The starting design is an 84-residue minibinder with this sequence: GKKFTIELKLKDYDDEDGDDDPDNPYGYPLTLTITIEDDDDDEEIIELTIDQDPGVSVPLADFLKSLGVKVELDEEKNTIKVLN

Its target is an SDR family oxidoreductase from Actinomycetes: MSQTITAERTALVTGATGVIGSAIVRGLVADGIRTALIARNARHLERLEHSLDAPHLTLRLRADVAEPFDLLESRDAIRDRFGSDPDLLVVAAGILRTAPFRAAAPADWNAMIRTNLQGALHTVQTFTEGLVSAAASARPADLVLIGAAHARQRSQTYAVFSSLAAAIEQLSRHLRTELGPRGVRVHHLAPQFIESDSPSSRERAEPASSEPASSEPRVWDRRSPGPQRTAELVRFAISLPHRANLAEAVLRIGDG

Backbone model:
Amino acid sequence: MSQTITAERTALVTGATGVIGSAIVRGLVADGIRTALIARNARHLERLEHSLDAPHLTLRLRADVAEPFDLLESRDAIRDRFGSDPDLLVVAAGILRTAPFRAAAPADWNAMIRTNLQGALHTVQTFTEGLVSAAASARPADLVLIGAAHARQRSQTYAVFSSLAAAIEQLSRHLRTELGPRGVRVHHLAPQFIESDSPSSRERAEPASSEPASSEPRVWDRRSPGPQRTAELVRFAISLPHRANLAEAVLRIGDG
Amino acid sequence: GKKFTIELKLKDYDDEDGDDDPDNPYGYPLTLTITIEDDDDDEEIIELTIDQDPGVSVPLADFLKSLGVKVELDEEKNTIKVLN
Repeated sequence: MSQTITAERTALVTGATGVIGSAIVRGLVADGIRTALIARNARHLERLEHSLDAPHLTLRLRADVAEPFDLLESRDAIRDRFGSDPDLLVVAAGILRTAPFRAAAPADWNAMIRTNLQGALHTVQTFTEGLVSAAASARPADLVLIGAAHARQRSQTYAVFSSLAAAIEQLSRHLRTELGPRGVRVHHLAPQFIESDSPSSRERAEPASSEPASSEPRVWDRRSPGPQRTAELVRFAISLPHRANLAEAVLRIGDG
Repeated sequence: GKKFTIELKLKDYDDEDGDDDPDNPYGYPLTLTITIEDDDDDEEIIELTIDQDPGVSVPLADFLKSLGVKVELDEEKNTIKVLN
């Protein structure tokens, strides 16, 4: 019989190959947490999984979060591989595309709506039963919604992205009200992305379907509160006593 | 070297103590603001809102340590002393 009382955790991370998602994945796997990696690009998933060098802890799942059938198949695969539903759900899939509103292309905001909002709704709805079941068994149950500090800021070129970030923020509050009494903690983490100094903001705006170029990965430079701080906040949030909820964490650059 | 400024605020100090949030029976939310200034005077700000529970001090001390803050935790008194 094991000496540990710590429940074995199973996590799912959408947007796992993105800047934020991969930092979170690395922290969770380093903590020994079994982690399902959802992203659209199979080569990026394979590369991430190999870099983790922990094949007994990872499961790569090629899926589009905006396609509910893909998420149902992912749930089945997680149950088959790990024997349980996730008890930690990290919703980090998203894209960022900016333009002054008068010049914005509807295809760009359709892509953002599809991934950042519809994908989040489908992901939460598909995996909520597993979270409630974990909590009913006195195990930790955590939902992490990755938003953006832009939800609370007004700036040029971010109208649609910021509106969607605000929708995720509000969704987190309502889900906390509904799921909190069931023992599920709901965390809204809102990093700030630096666009004016980073040519790679378009690269982060492309979901896992695009190939990275060797000069593209500056969206998470050291001036961004960035992916590593977000990963640290996830680890902080899940380490809280189960009756304590990190409701929100906002990471921003000063002068705000 | 990094410099840390840590500010703790309780929501709405002008209200009477003991006003309970129906969704948080342990009290009202804790707001923590951490300002990190590097050698170039660039700032990073982390704002946390925690529905408070006894026992938050240990994970909070661990999080502060992960940022590079030196802390001394007294679990019996539920206090964190910043040593930087």

The binder's third strand pairs with the target's 245–254 stretch through backbone hydrogen bonds, while binder E44 and E47 form salt bridges with target R229 and R252, respectively. The binder's first helix lies against the target helix bearing F236, and binder loops reach toward target R243. All structures and binding outcomes here are computed predictions, not measurements.

Each variant is compared with the parent sequence, the best design up to that point. Mutations are always in the binder, and residues numbered above 84 belong to the target.

## Variant 1: F63R

F63, in the first helix, rests against target E232, L233 and F236. What happens with arginine in its place?

Result: The variant is predicted to bind more weakly and is dropped. It cannot be placed reliably on the target. A charged side chain probably suits L233 and F236 poorly, even with E232 nearby.

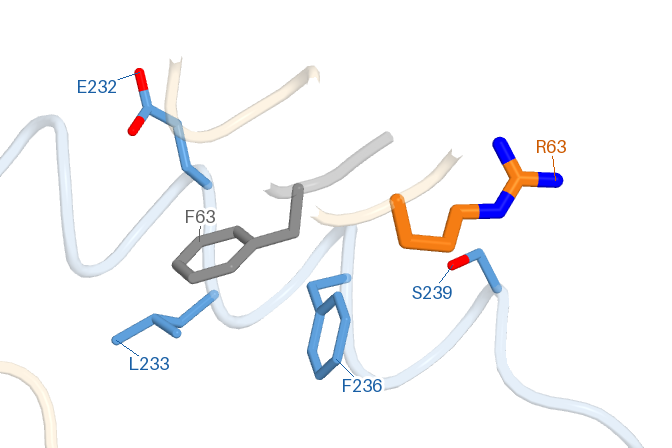
F63R beside target E232, L233, F236 and S239, with the old side chain gray, the new one orange and target residues blue. These views use one predicted model apiece and draw its polar contacts as dashes; the text goes by what most predictions agree on, which may be fewer bonds.

## Variant 2: E43G

E43, in the third strand, shares a backbone hydrogen bond with target G254. Does removing its side chain matter?

Result: Predicted binding is about the same, so the parent sequence stays. G43 makes no lasting contact, suggesting that this end of the pairing contributes little.

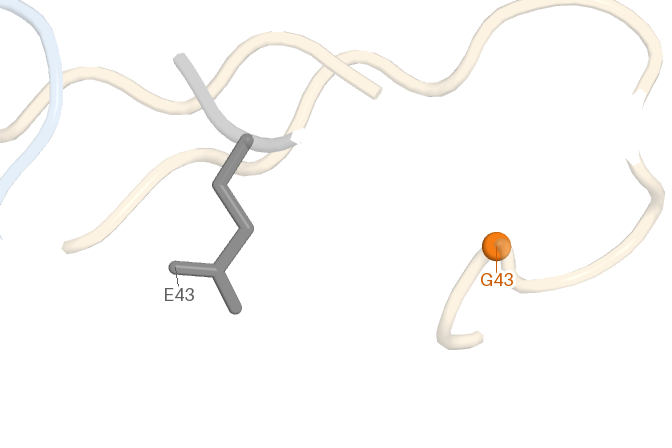
E43G, with the old binder laid onto the new pose.

## Variant 3: E43F

What if E43, with its backbone bond to G254, becomes a bulky phenylalanine instead?

Result: The predicted effect is neutral, and E43 remains. F43 keeps the bond and leans against G254. With both glycine and phenylalanine tolerated, the side chain here seems unimportant.

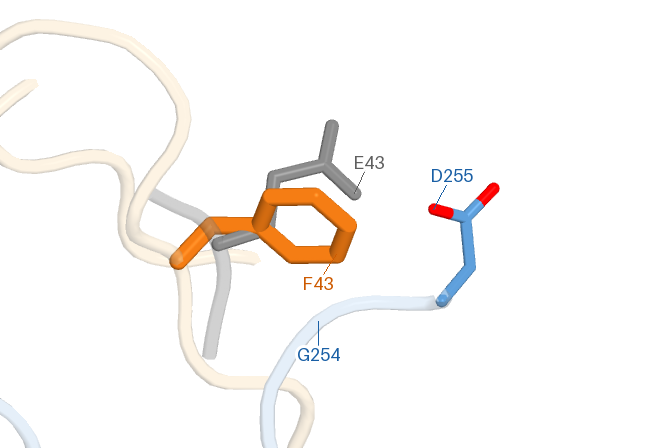
E43F near target G254 and D255.

## Variant 4: I45T

Strand residue I45 lies against target R252 and hydrogen-bonds to its backbone. How does the smaller, polar threonine fare?

Result: It is expected neither to help nor to hurt and is not kept. T45 loses the packing but retains the backbone bond, perhaps because threonine also suits a strand.

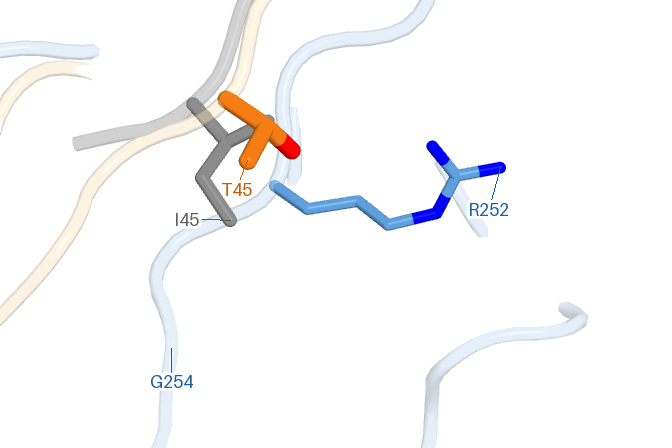
I45T with target R252 and G254.

## Variant 5: I50T

Farther along the strand, I50 touches target F236. What does threonine do here?

Result: Predicted binding is essentially unchanged, and I50 stays. T50 contacts L246 and hydrogen-bonds to the N245 backbone, which may offset the lost contact with F236.

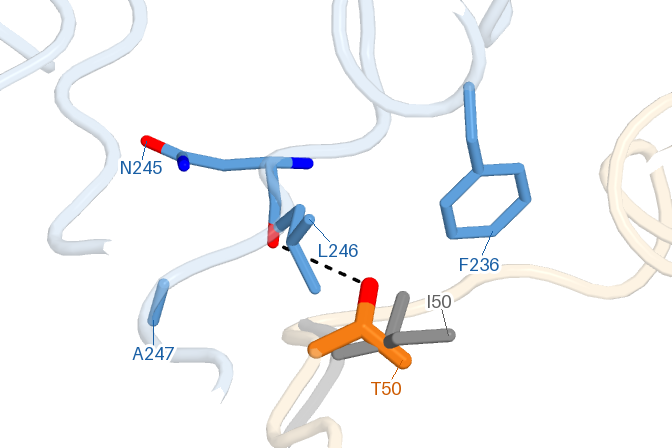
I50T among target F236, N245, L246 and A247.

## Variant 6: D42N

D42, early in the third strand, only grazes target R223. What follows from exchanging its acid for an amide?

Result: The variant is predicted to bind far more tightly and becomes the parent sequence. N42 has no stable target contact, so the contacts do not explain the gain. One possibility is reduced repulsion within this very acidic stretch of the binder.

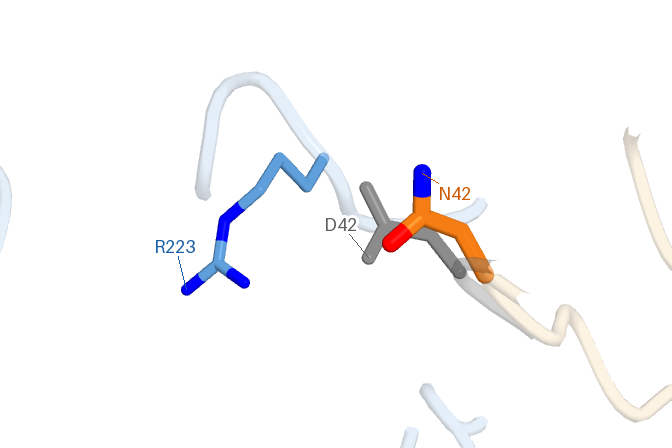
D42N near target R223.

## Variant 7: L48Q/G55M

Strand residue L48 nestles against target L246 and A249, while loop residue G55 brushes P241. How do glutamine at 48 and methionine at 55 fare together?

Result: The pair is predicted to weaken binding greatly and is discarded. The binder sits differently, with M55 against P241 and Q48 disengaged. Losing leucine's hydrophobic contacts is a likely cause, though this variant cannot separate the mutations.

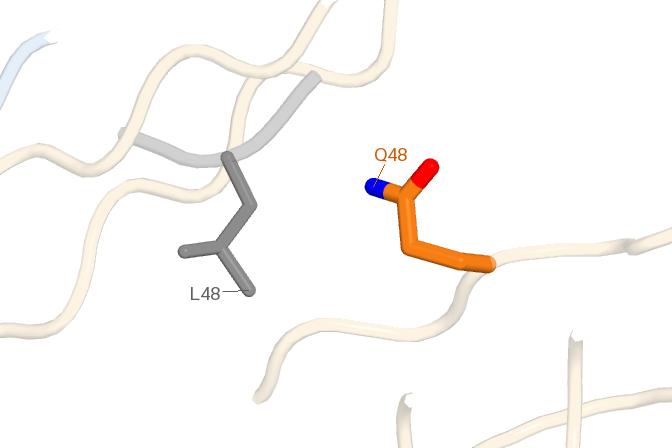
L48Q, with the old binder superimposed on the new pose.

## Variant 8: D51P/Q52G

At the strand's end, D51 shares a backbone hydrogen bond with target N245, and Q52 lightly touches R243. What do proline and glycine do in their places?

Result: The predicted effect is negative, so neither is kept. The pose changes, and neither new residue holds a target contact. Proline lacks an amide hydrogen and glycine is flexible, so either could fray the pairing.

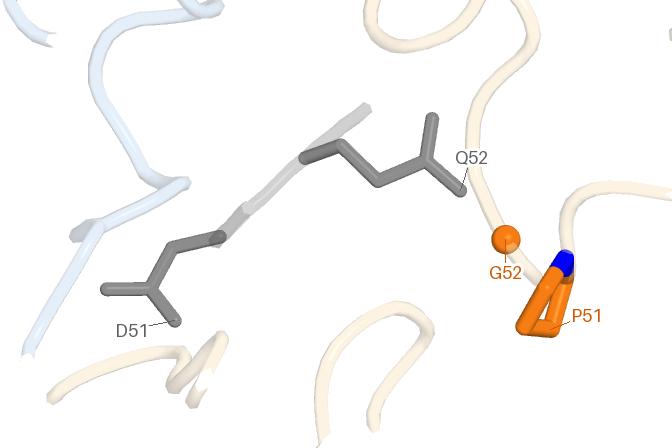
D51P/Q52G, with the old binder laid onto the new pose.

## Variant 9: E44V/E47N

E44 contacts target P225 and forms a salt bridge with R229. E47 bridges to R252 and bonds to the V250 backbone. What if both strand residues lose their charge?

Result: The variant is predicted to bind far more weakly and is set aside. No reliable placement emerges. The acids plausibly anchor the strand to the two arginines, but their separate contributions are unknown.

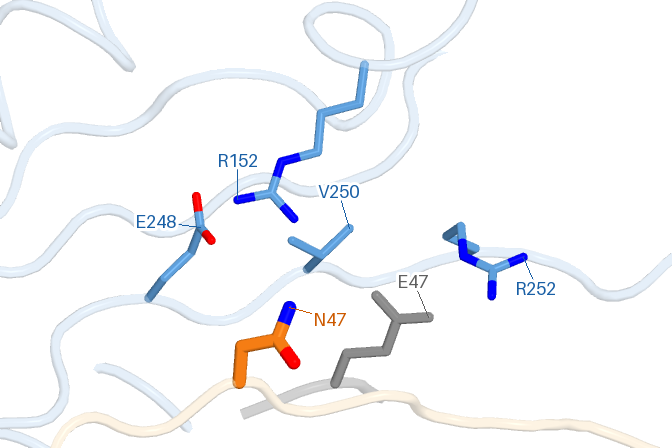
E47N with target R152, E248, V250 and R252, the variant laid onto the earlier design's pose.

## Variant 10: Y26P/E44Q

Loop residue Y26 contacts target R185, R243, A244 and N245, while E44 meets P225 and pairs with R229. What is the effect of proline at 26 with glutamine at 44?

Result: Together they are predicted to diminish binding, and the parent sequence stands. P26 has no steady partner, Q44 retains only P225, and binder D53 loses a salt bridge with R243. Losing either the aromatic contacts or the charge pairing could be responsible.

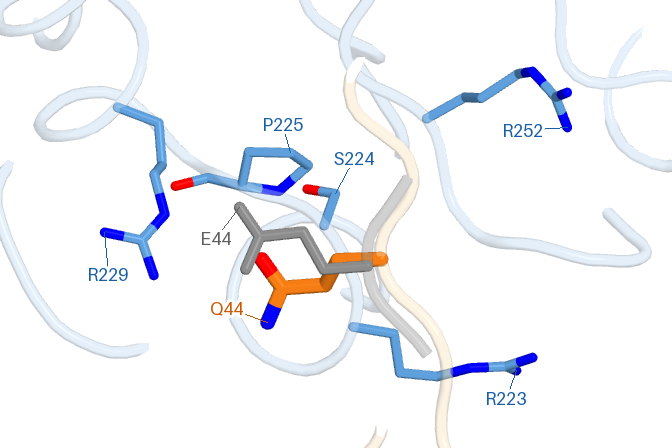
E44Q among target R223, S224, P225, R229 and R252.

## Variant 11: P25F

Loop residue P25 skims target G180, P181 and R243. Does phenylalanine make a difference?

Result: Little change in binding is predicted, and P25 stays. F25 only brushes G180 and P181, apparently finding no surface to bury its ring against.

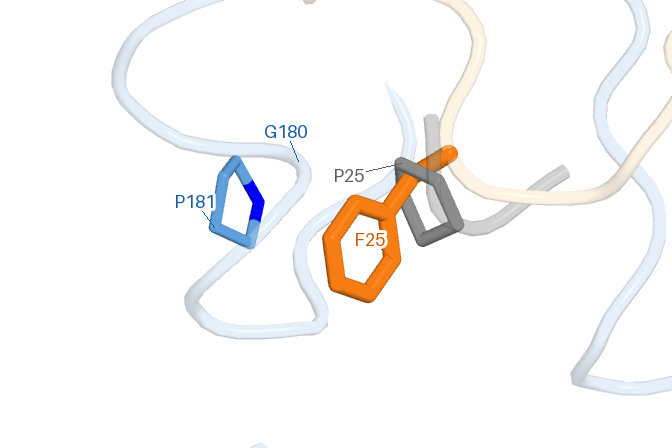
P25F beside target G180 and P181.

## Variant 12: P54V

P54, in the loop after the third strand, has no consistent target contact. What happens when it becomes valine?

Result: P54V is predicted to strengthen binding and joins D42N in the parent sequence. V54 settles against P241 and R243. The gain may come from this added packing, from releasing proline's backbone constraint, or both.

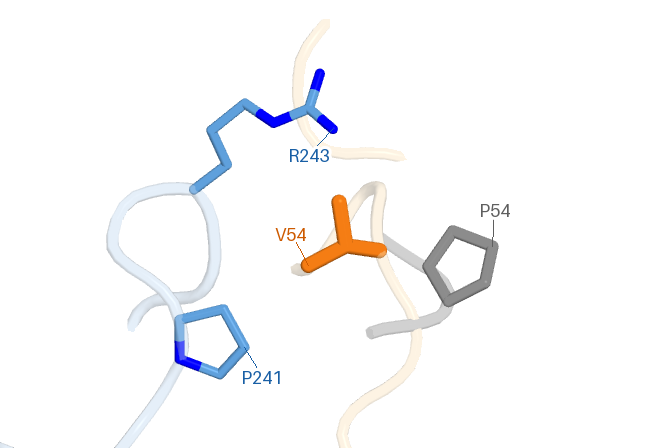
P54V with target P241 and R243.

## Variant 13: P25Q

In the current parent sequence, P25 makes no persistent target contact. How does a polar glutamine fare?

Result: The variant is predicted to bind about equally well and is not adopted. Q25 grazes R243. Binder D51 gains packing and a hydrogen bond with N245, perhaps balancing the loss of D53's salt bridge with R243 and V54's contact with P241.

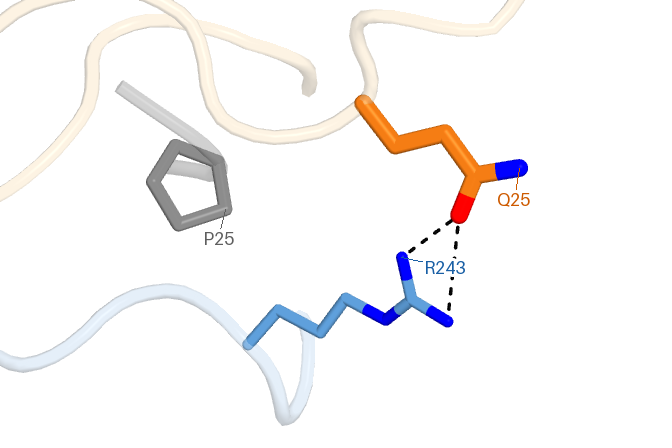
P25Q near target R243, with the old binder laid onto the new pose.

## Variant 14: I50Y

I50 sits against target F236. What comes of placing tyrosine beside that aromatic ring?

Result: The mutation is expected to hurt and is dropped. Y50 touches F236 and L246, while the D53–R243 bridge and V54–P241 contact disappear. P25Q loses those too without a predicted penalty, so they are an incomplete explanation. Since threonine is tolerated here, tyrosine may simply be too bulky.

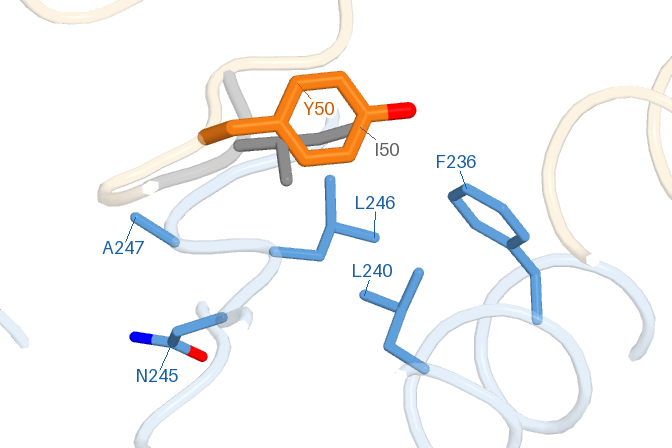
I50Y among target F236, L240, N245, L246 and A247.

## Variant 15: T49K/D51F

T49 pairs with the backbone of target A247 and E248, and D51 with that of N245. What happens with lysine at 49 and phenylalanine at 51?

Result: The pair is predicted to boost binding, and both enter the parent sequence. The backbone bonds persist, and F51 lies against R176 and A247. Binder D23 now contacts R173 and forms a salt bridge with R176. These additions may explain the gain, though neither mutation can be credited alone.

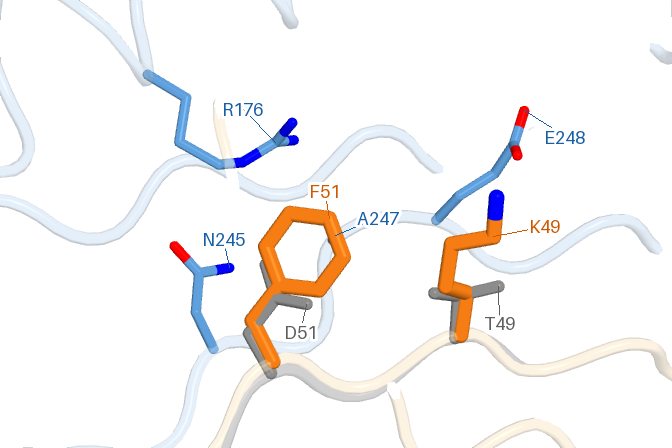
T49K/D51F with target R176, N245, A247 and E248.

## Variant 16: L48N

L48 contacts target L246 and A249. What does asparagine, similar in size but polar, do on its own?

Result: The predicted effect is strongly negative, so leucine stays. The binder shifts to another pose, and N48 has no stable contact. This echoes L48Q/G55M and suggests that the patch needs a hydrophobic partner.

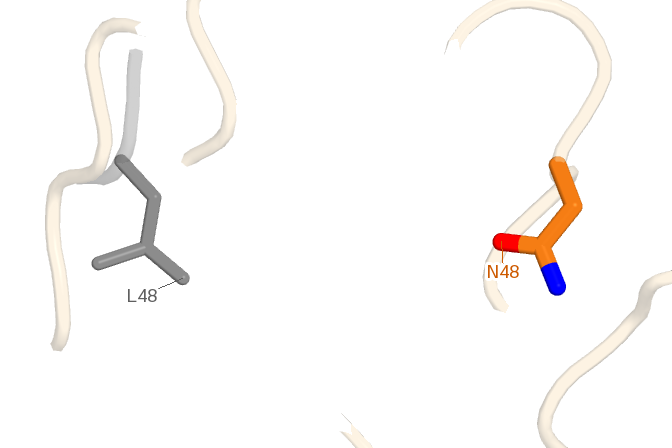
L48N, with the old binder superimposed on the new pose.

## The final design and what the target favors

The best design carries D42N/T49K/D51F/P54V. It has a confidently modelled interface and is predicted to bind far more tightly than the starting design.

Its sequence is: GKKFTIELKLKDYDDEDGDDDPDNPYGYPLTLTITIEDDDDNEEIIELKIFQDVGVSVPLADFLKSLGVKVELDEEKNTIKVLN

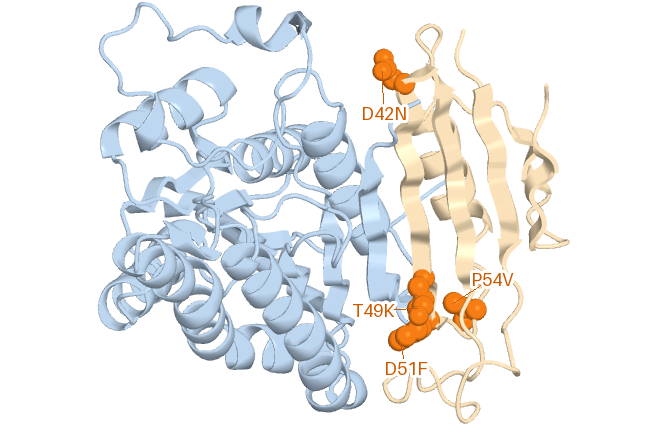
The final complex, with the target pale blue, the binder pale orange and the side chains of D42N/T49K/D51F/P54V as orange spheres.

The predictions favor a binder strand that pairs with the target backbone from N245 to R252, using binder positions 45, 47, 49 and 51. Hydrophobic side chains appear to secure it: leucine at 48 against target L246 and A249, a modest-sized residue at 50, where threonine also serves, and phenylalanine at helix position 63 against L233 and F236. Acids at 44 and 47 suit target R229 and R252, although that evidence comes from combined mutations.

Around this core, the predictions favor asparagine over aspartate at 42, valine at 54 against target P241 and R243, and lysine at 49 together with phenylalanine at 51. Positions 25, 43 and 45 tolerate the substitutions tried. The changes to avoid are polar residues at 48, arginine at 63 and tyrosine at 50. On the evidence of paired mutations, it is also best to avoid removing the two acids, replacing Y26 with proline, or putting proline and glycine at the strand's end.